Methionine is the signature residue of this site on the copper chaperone PCu(A)C from Reinekea, recurring along the strands that face the binder, a helical miniprotein of 93 residues. Every structure and every effect on binding described here is computed rather than measured.

Target sequence: MKKQIFAWGLLLLSAISTFAADNNITIHHAWARPSAPGAPSAGFMTVVNQGQQDDVLLSVEGDFAARLELHLSSMVEGVMKMEHQQEGIVIPAGETIMFKPGGYHLMFMGLAKNFELGETYVVELTFRDAGVMTLSLPVQQAPESSH

Starting binder sequence: PTEVERELQVVYRRIDGYADELEILYLLAFSLNERLRAVEASADGSEAEARRLRRLIDAASAKGREVLAKKQAAEVVMARLERRRRRERAARQ

Modelled complex:
Amino acid sequence: MKKQIFAWGLLLLSAISTFAADNNITIHHAWARPSAPGAPSAGFMTVVNQGQQDDVLLSVEGDFAARLELHLSSMVEGVMKMEHQQEGIVIPAGETIMFKPGGYHLMFMGLAKNFELGETYVVELTFRDAGVMTLSLPVQQAPESSH
Amino acid sequence: PTEVERELQVVYRRIDGYADELEILYLLAFSLNERLRAVEASADGSEAEARRLRRLIDAASAKGREVLAKKQAAEVVMARLERRRRRERAARQ
Repeated sequence: MKKQIFAWGLLLLSAISTFAADNNITIHHAWARPSAPGAPSAGFMTVVNQGQQDDVLLSVEGDFAARLELHLSSMVEGVMKMEHQQEGIVIPAGETIMFKPGGYHLMFMGLAKNFELGETYVVELTFRDAGVMTLSLPVQQAPESSH
Repeated sequence: PTEVERELQVVYRRIDGYADELEILYLLAFSLNERLRAVEASADGSEAEARRLRRLIDAASAKGREVLAKKQAAEVVMARLERRRRRERAARQ
């Protein structure tokens, strides 16, 4: 009786945990680049949506910079552009969106101090459906491309 | 590691280097544009400084085009090596 009740309680807790995490957003390979004094920096990651619905990354927050924004870097008609994604970044159902140099990234402006190798900065990402996710960004050189 | 795997490591490092250089150029161009907007919004803003900033932004974009072309060329090589690795791995199974 007690062992069976405990086993059912664990299964219920596991099921509740699974449903609570059923937003199916996971984040991998997070990092931030080092910065020169007075210069902005950037964060990168891989966002995986294994859920059945699109989600939207709406915002990024942190206490180490005056402005934290979602940006897209692109070369348009030979001109380098970096555009604030004010409506957020769609993460389609079943897809992986890579935030990488030359593409989507977290933009950090007005840094309280420059980013140095070996430091770690923490952000909160707000997704429309998944809610708030805390992300650690180790400051490092760009990692090798995943394949 | 196999020969193709070693070649992939070289190409991956090259592509990563180009990507990092592009990101630095994007950040530079962004910072220059922020500065340019500040100069243009100032009642006492210098037209000579605005022209200098525009030239620097153009130079950054020109360098960016060069680096992007190199990255894209290396990505073609990478794609061929990845197909070869898949064939070799399949043949060993």

Each variant is made from, and compared with, the parent sequence, meaning the best design so far. Swaps always refer to the binder.

What does Q9H+G64F do to the starting design?

The predicted effect is negative, so the parent sequence stays. In the first helix, H9 gives up glutamine's faint contact with target E144. In the second, F64 presses against target M75 and M80, which glycine only grazed. Binder L25 loses target M80, while binder Y26 trades target S74 and K81 for M82, H105 and M107. The added ring may disturb its neighbours, though neither swap is tested alone.

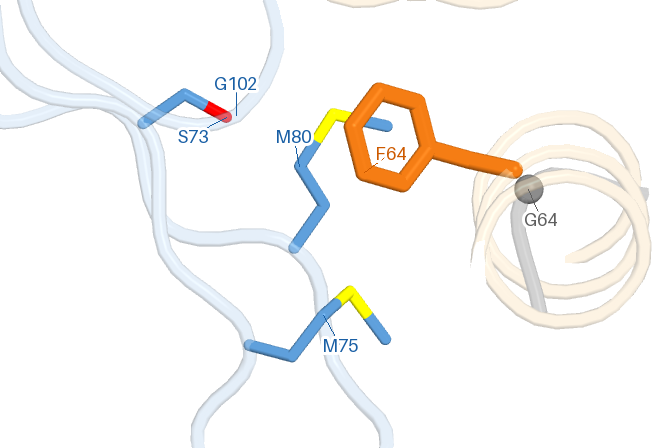
Binder swap G64F, with the old residue in gray, the new one in orange, and target S73, M75, M80 and G102 in blue. These views use one predicted model apiece and draw its polar contacts as dashes; the text counts only contacts that most of the models share.

How does Q9S+I24R fare?

Predicted affinity is about the same, and neither swap is kept. S9 has no lasting contact with the target. Binder I24 rests against target R33, so an arginine there brings like charges together, and binder E23 also loses target F44. These changes look unfavorable, and the contacts do not explain why they are tolerated.

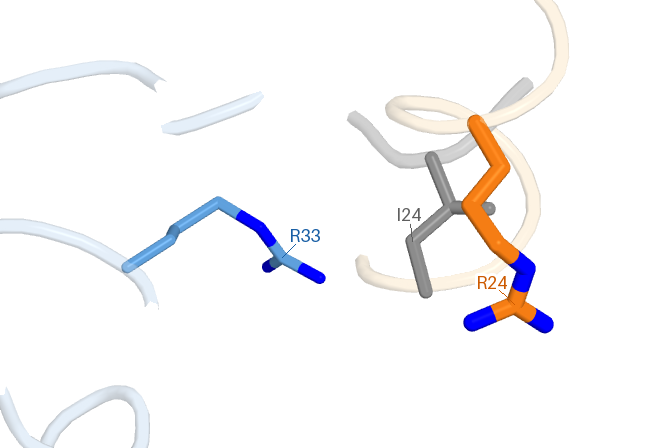
Binder swap I24R beside target R33.

What comes of E23M+F30W, both in the first helix?

The modelled interface improves, and this variant becomes the parent sequence. Binder E23 formed a salt bridge with target R33 and lay against F44 and P101. M23 gives up R33, keeps F44 and P101, and adds H105. W30 retains phenylalanine's contacts with target M82, M107 and M109, while exchanging H71 for P40. An uncharged, flexible chain plausibly suits the nonpolar rings of F44 and P101, and a broad indole suits a bed of methionines, but the credit cannot be divided between the swaps.

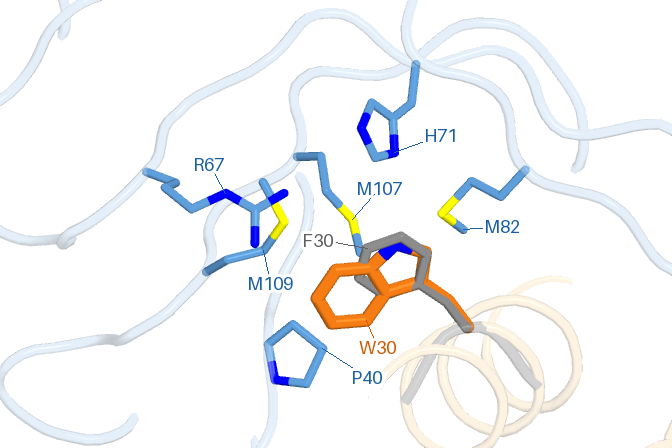
Binder swap F30W among target P40, H71, M82, M107 and M109.

What happens with M23L?

Predicted affinity is lower, so methionine stays. Leucine keeps target F44 but meets R33 and A42 in place of P101 and H105. Binder L27 also loses target R33, and binder W30 loses target P40. Since both side chains are hydrophobic, shape is the likely difference: unbranched methionine may reach where the shorter, forked leucine cannot.

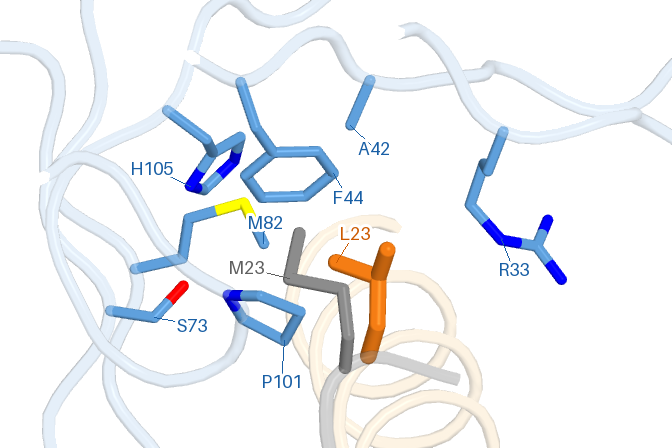
Binder swap M23L with target R33, A42, F44, P101 and H105.

How does the design respond to Y12N+M23Q?

The modelled interface deteriorates, and the variant is dropped. N12 lies against target H147, as tyrosine did. Q23 keeps target F44 and P101 and gains a hydrogen bond to the backbone of G102, but loses H105. A polar amide may be costly to bury here, although the smaller side chain at binder position 12 could also contribute.

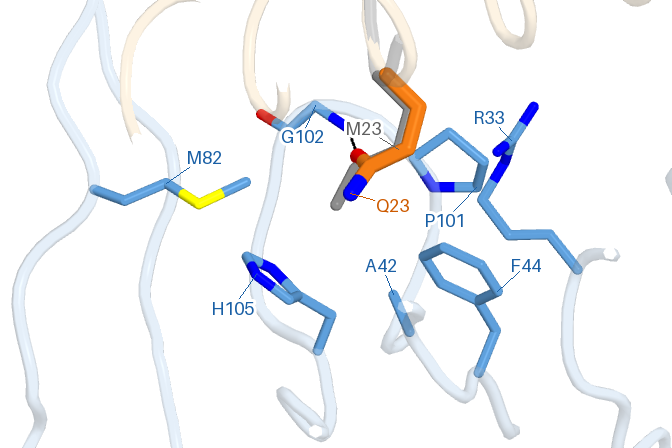
Binder swap M23Q with target F44, P101, G102 and H105.

What about R51A+A62G in the second helix?

The predicted effect is neutral, leaving the parent sequence in place. Neither position engages the target consistently, before or after, which probably explains why removing a charge and a methyl group matters so little.

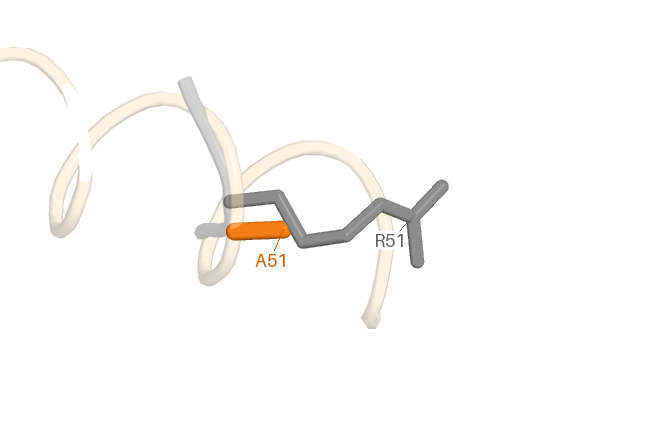
Binder swap R51A, with no target residue near enough to be drawn.

Where does M23Q+W30F lead?

Predicted affinity is lower, so M23 and W30 both remain. Glutamine again exchanges contact with target H105 for a hydrogen bond to the G102 backbone. F30 keeps target M82, M107 and M109 but touches H71 instead of P40, and binder L27 loses target R33. Both variants containing Q23 fall behind, which casts suspicion on glutamine without separating its effect from that of the smaller ring.

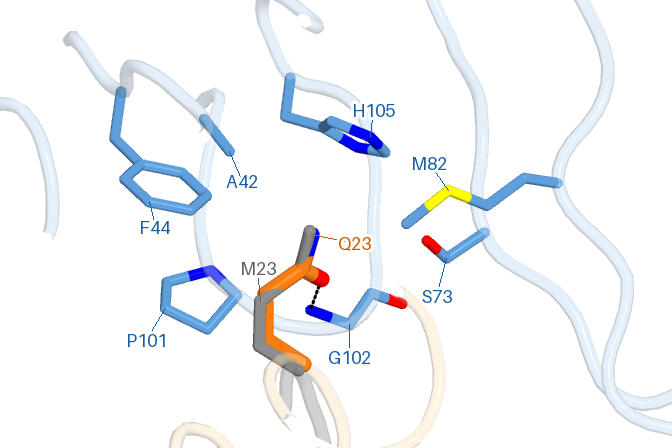
Binder swap M23Q amid target F44, M82, P101, G102 and H105.

What is the effect of E7Q?

The modelled interface is essentially unchanged, and the swap is not kept. This position, early in the first helix, makes no stable target contact as either acid or amide, so its charge appears unimportant to the interface.

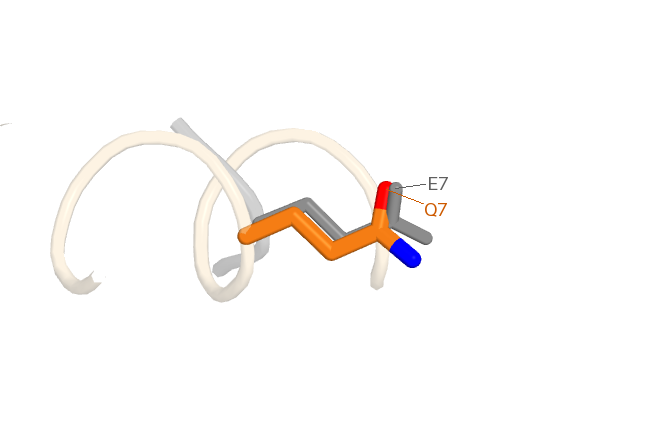
Binder swap E7Q, with no target residue in drawing range.

How does A19S+E34Q compare with the parent sequence?

Predicted affinity holds level, and the parent sequence stands. S19 sits more snugly against target P101 than alanine did, while Q34 loses glutamate's salt bridge with target R67. A gain may offset a loss, or both of these first-helix contacts may count for little.

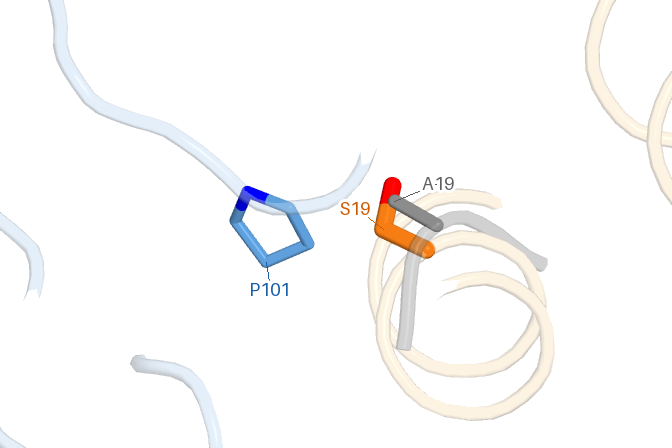
Binder swap A19S next to target P101.

What does A60V do?

Its predicted effect is neutral, so alanine stays. Either residue at this second-helix position only brushes target M80, and valine's extra bulk seems to add no useful packing.

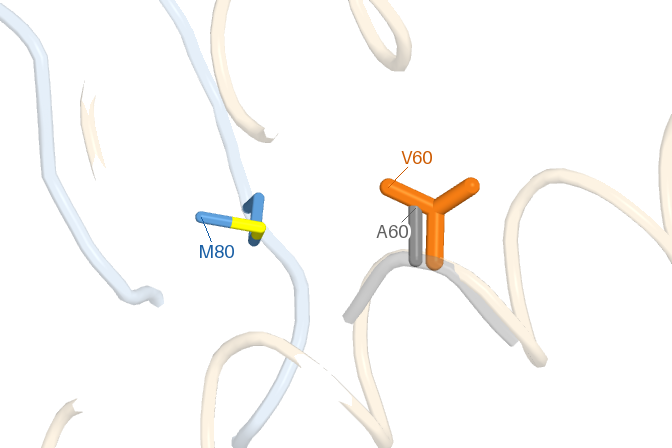
Binder swap A60V near target M80.

What follows from Y26M in the first helix?

The modelled interface deteriorates, and tyrosine is retained. Binder Y26 lies against target S73, S74, M80, K81 and G102, and hydrogen-bonds to the backbone of S74 and M75. Methionine keeps S73, M80 and K81 and adds M82, but loses the rest. Elsewhere, binder L27 and W30 lose target R33 and P40 respectively, and binder S61 loses its hydrogen bond to the backbone of target M80. A rigid, flat ring may help seat both helices in a way that a flexible chain does not.

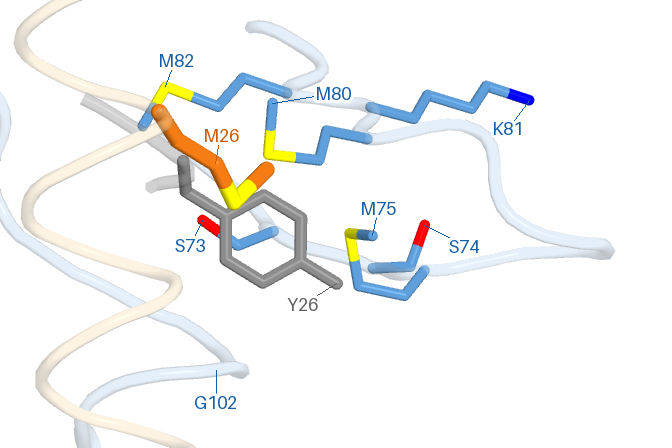
Binder swap Y26M with target S73, S74, M75, M80, K81 and M82.

How does L68V turn out?

Predicted affinity is much as before, and leucine stays. Both side chains make only glancing contact with target M75 from the second helix. Binder A19 settles against target P101, with no evident benefit.

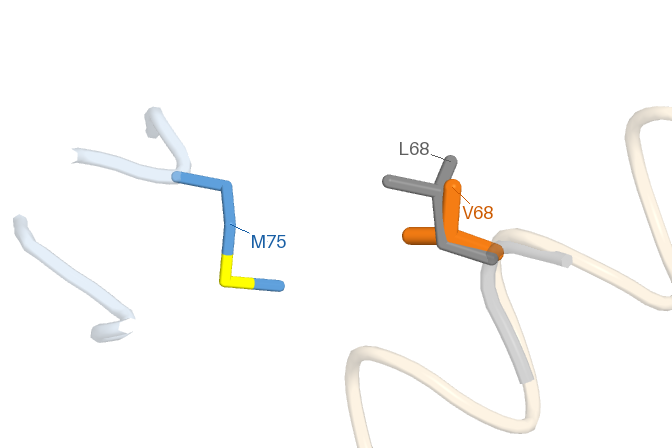
Binder swap L68V near target M75.

What happens when Q9E+R13Q alters the charge of the first helix?

The predicted effect is neutral, and neither swap is carried forward. Binder Q9 has no regular partner in this parent sequence, whereas E9 puts a negative charge near target E144. Q13 reduces arginine's salt bridge with that same glutamate to a light touch. Both changes look unfavorable, so perhaps water screens the charges at this target loop.

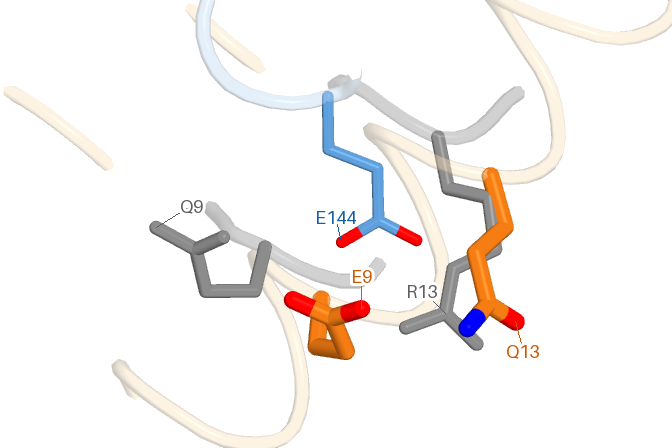
Binder swaps R13Q and Q9E around target E144.

What does S61N bring to the second helix?

Predicted affinity is higher, and the variant becomes the parent sequence. Like serine, asparagine rests against target V79 and hydrogen-bonds to the backbone of M80. Binder L27 loses target R33, so the contacts alone do not explain the gain. One possibility is that the slightly longer side chain meets the strand's backbone with better geometry.

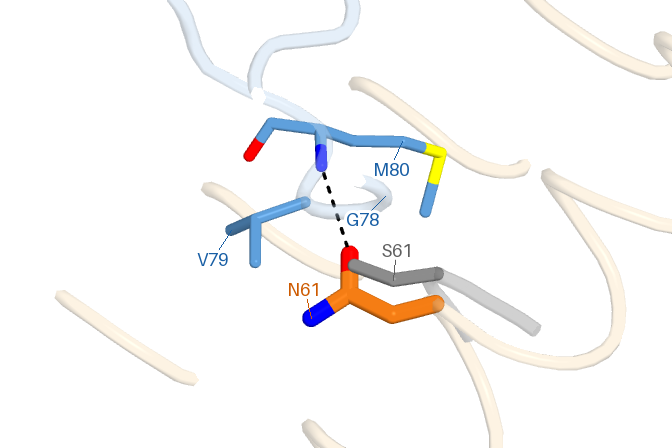
Binder swap S61N beside target G78, V79 and M80.

How does M23V+N61F fare?

The predicted effect is strongly negative, and the variant is discarded. The binder can no longer be placed reliably on the target, so no new contacts can be described. Short, branched valine may miss the target F44, P101 and H105 surface that methionine covers, and phenylalanine's side chain cannot reproduce asparagine's hydrogen bond to target M80. Either swap, or both, could be responsible.

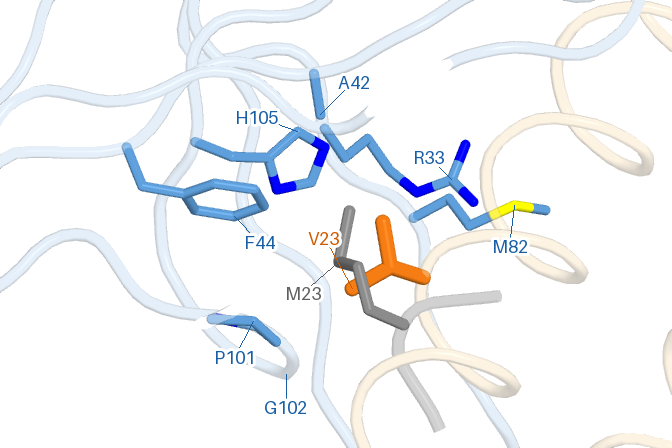
Binder swap M23V with target R33, F44, P101 and H105.

And N61Y on its own?

Predicted affinity is far lower, so asparagine stays. Tyrosine leans on target V79 and M80, and binder Y26 gains target M82, but the hydrogen bond to the M80 backbone disappears. Since serine and asparagine both make that bond, the position seems to need a compact polar group. Tyrosine's hydroxyl probably sits too far out to serve.

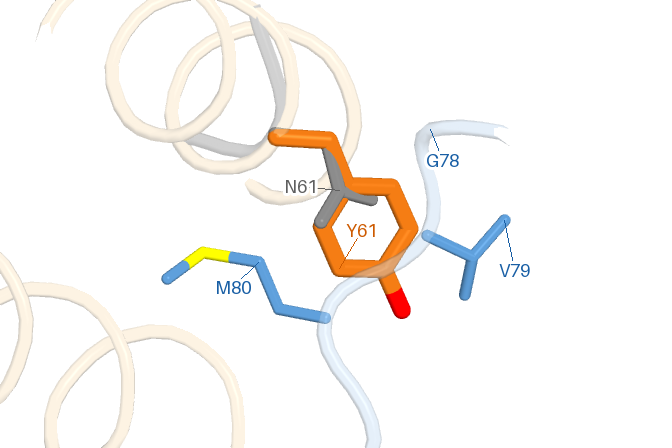
Binder swap N61Y beside target G78, V79 and M80.

What results from Y26F?

The modelled interface is about as good as before, and the parent sequence keeps tyrosine. Phenylalanine loses the hydrogen bonds to the backbone of target S74 and M75, along with the G102 contact. It still fits against S73, S74, M80 and K81 and adds M82, while binder R13 gains a salt bridge with target E144. Set beside Y26M, this suggests that the aromatic ring matters more than its hydroxyl.

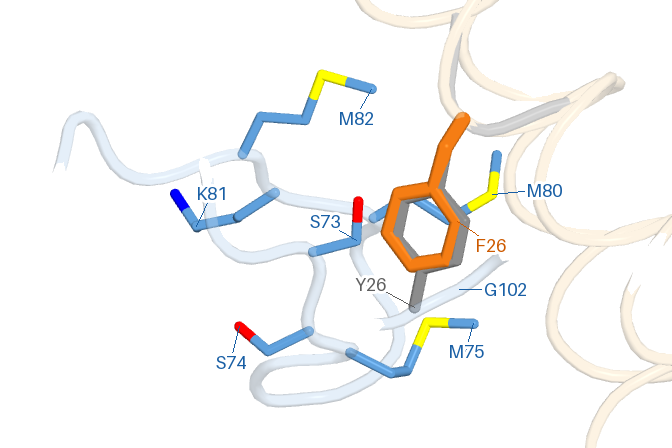
Binder swap Y26F with target S73, S74, M75, M80, K81 and M82.

What does Y12L+Y26D do?

The modelled interface deteriorates sharply, and both tyrosines stay. L12 preserves the contact with target H147. D26 hydrogen-bonds to target S73 and touches M80 and M82, but loses tyrosine's backbone bonds and its contacts with S74, K81 and G102. Replacing a ring with a short, charged group beside methionines is the likelier cause, though Y12L cannot be excluded.

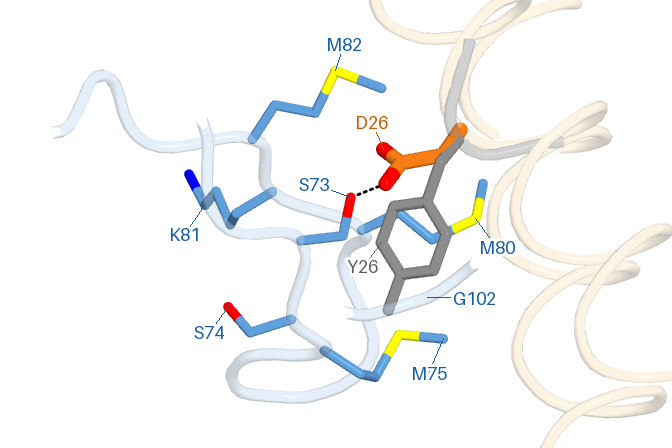
Binder swap Y26D with target S73, S74, M80, K81, M82 and G102.

How does the design take D16E?

Predicted affinity is about the same, so aspartate remains. Binder D16, in the first helix, touches target E144 and hydrogen-bonds to S145, whereas the longer glutamate simply rests against S145. That hydrogen bond appears to contribute little.

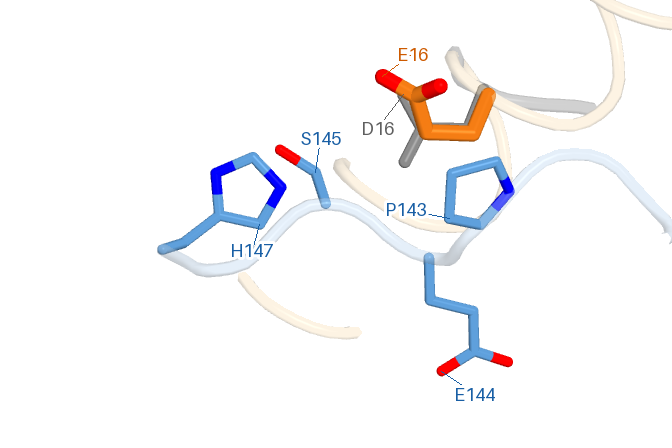
Binder swap D16E near target P143, E144, S145 and H147.

Which design is best overall?

It is the one carrying E23M+F30W+S61N. Its predicted affinity is far higher than that of the starting design, and its interface is modelled with confidence.

Final binder sequence: PTEVERELQVVYRRIDGYADELMILYLLAWSLNERLRAVEASADGSEAEARRLRRLIDAANAKGREVLAKKQAAEVVMARLERRRRRERAARQ

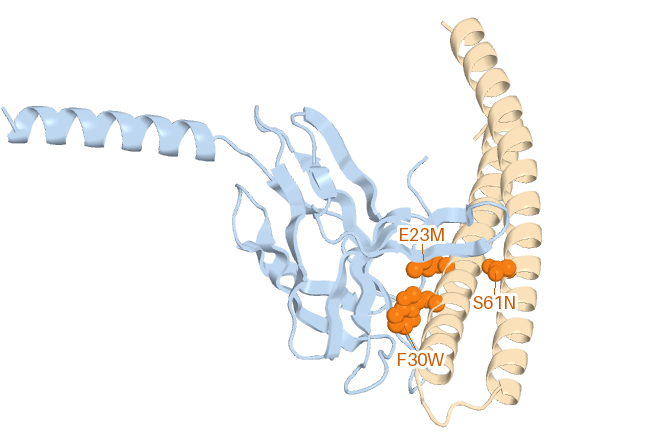
The whole final complex, with the target in pale blue, the binder in pale orange and the side chains that differ from the start as orange spheres.

What does this target want from a binder?

The predictions favor a first helix with a hydrophobic and aromatic face. At binder position 23 they favor methionine, long and unbranched, reaching target F44, P101 and H105. Position 26 does best with an aromatic ring, tyrosine or phenylalanine, against target S73, S74, M80 and K81. Binder L27 and W30 cover target M82 and M107, with W30 extending to P40, H71 and M109, although tryptophan's own contribution is never isolated. On the second helix, the predictions favor a compact polar side chain at position 61, asparagine over serine, bonded to the backbone of target M80.

Binder D20 pairs with target R33, binder L25 meets target M80, and binder R65 bonds to the backbone of target G78, but their importance is untested. Variants that give up a salt bridge with target R67 or E144, or the hydrogen bond to S145, show little predicted change.

The choices to avoid, according to the predictions, are leucine at binder position 23, loss of the ring at 26 and a bulky aromatic at 61. Glutamine or valine at 23 and phenylalanine at 64 are also suspect, though each appears only alongside another swap.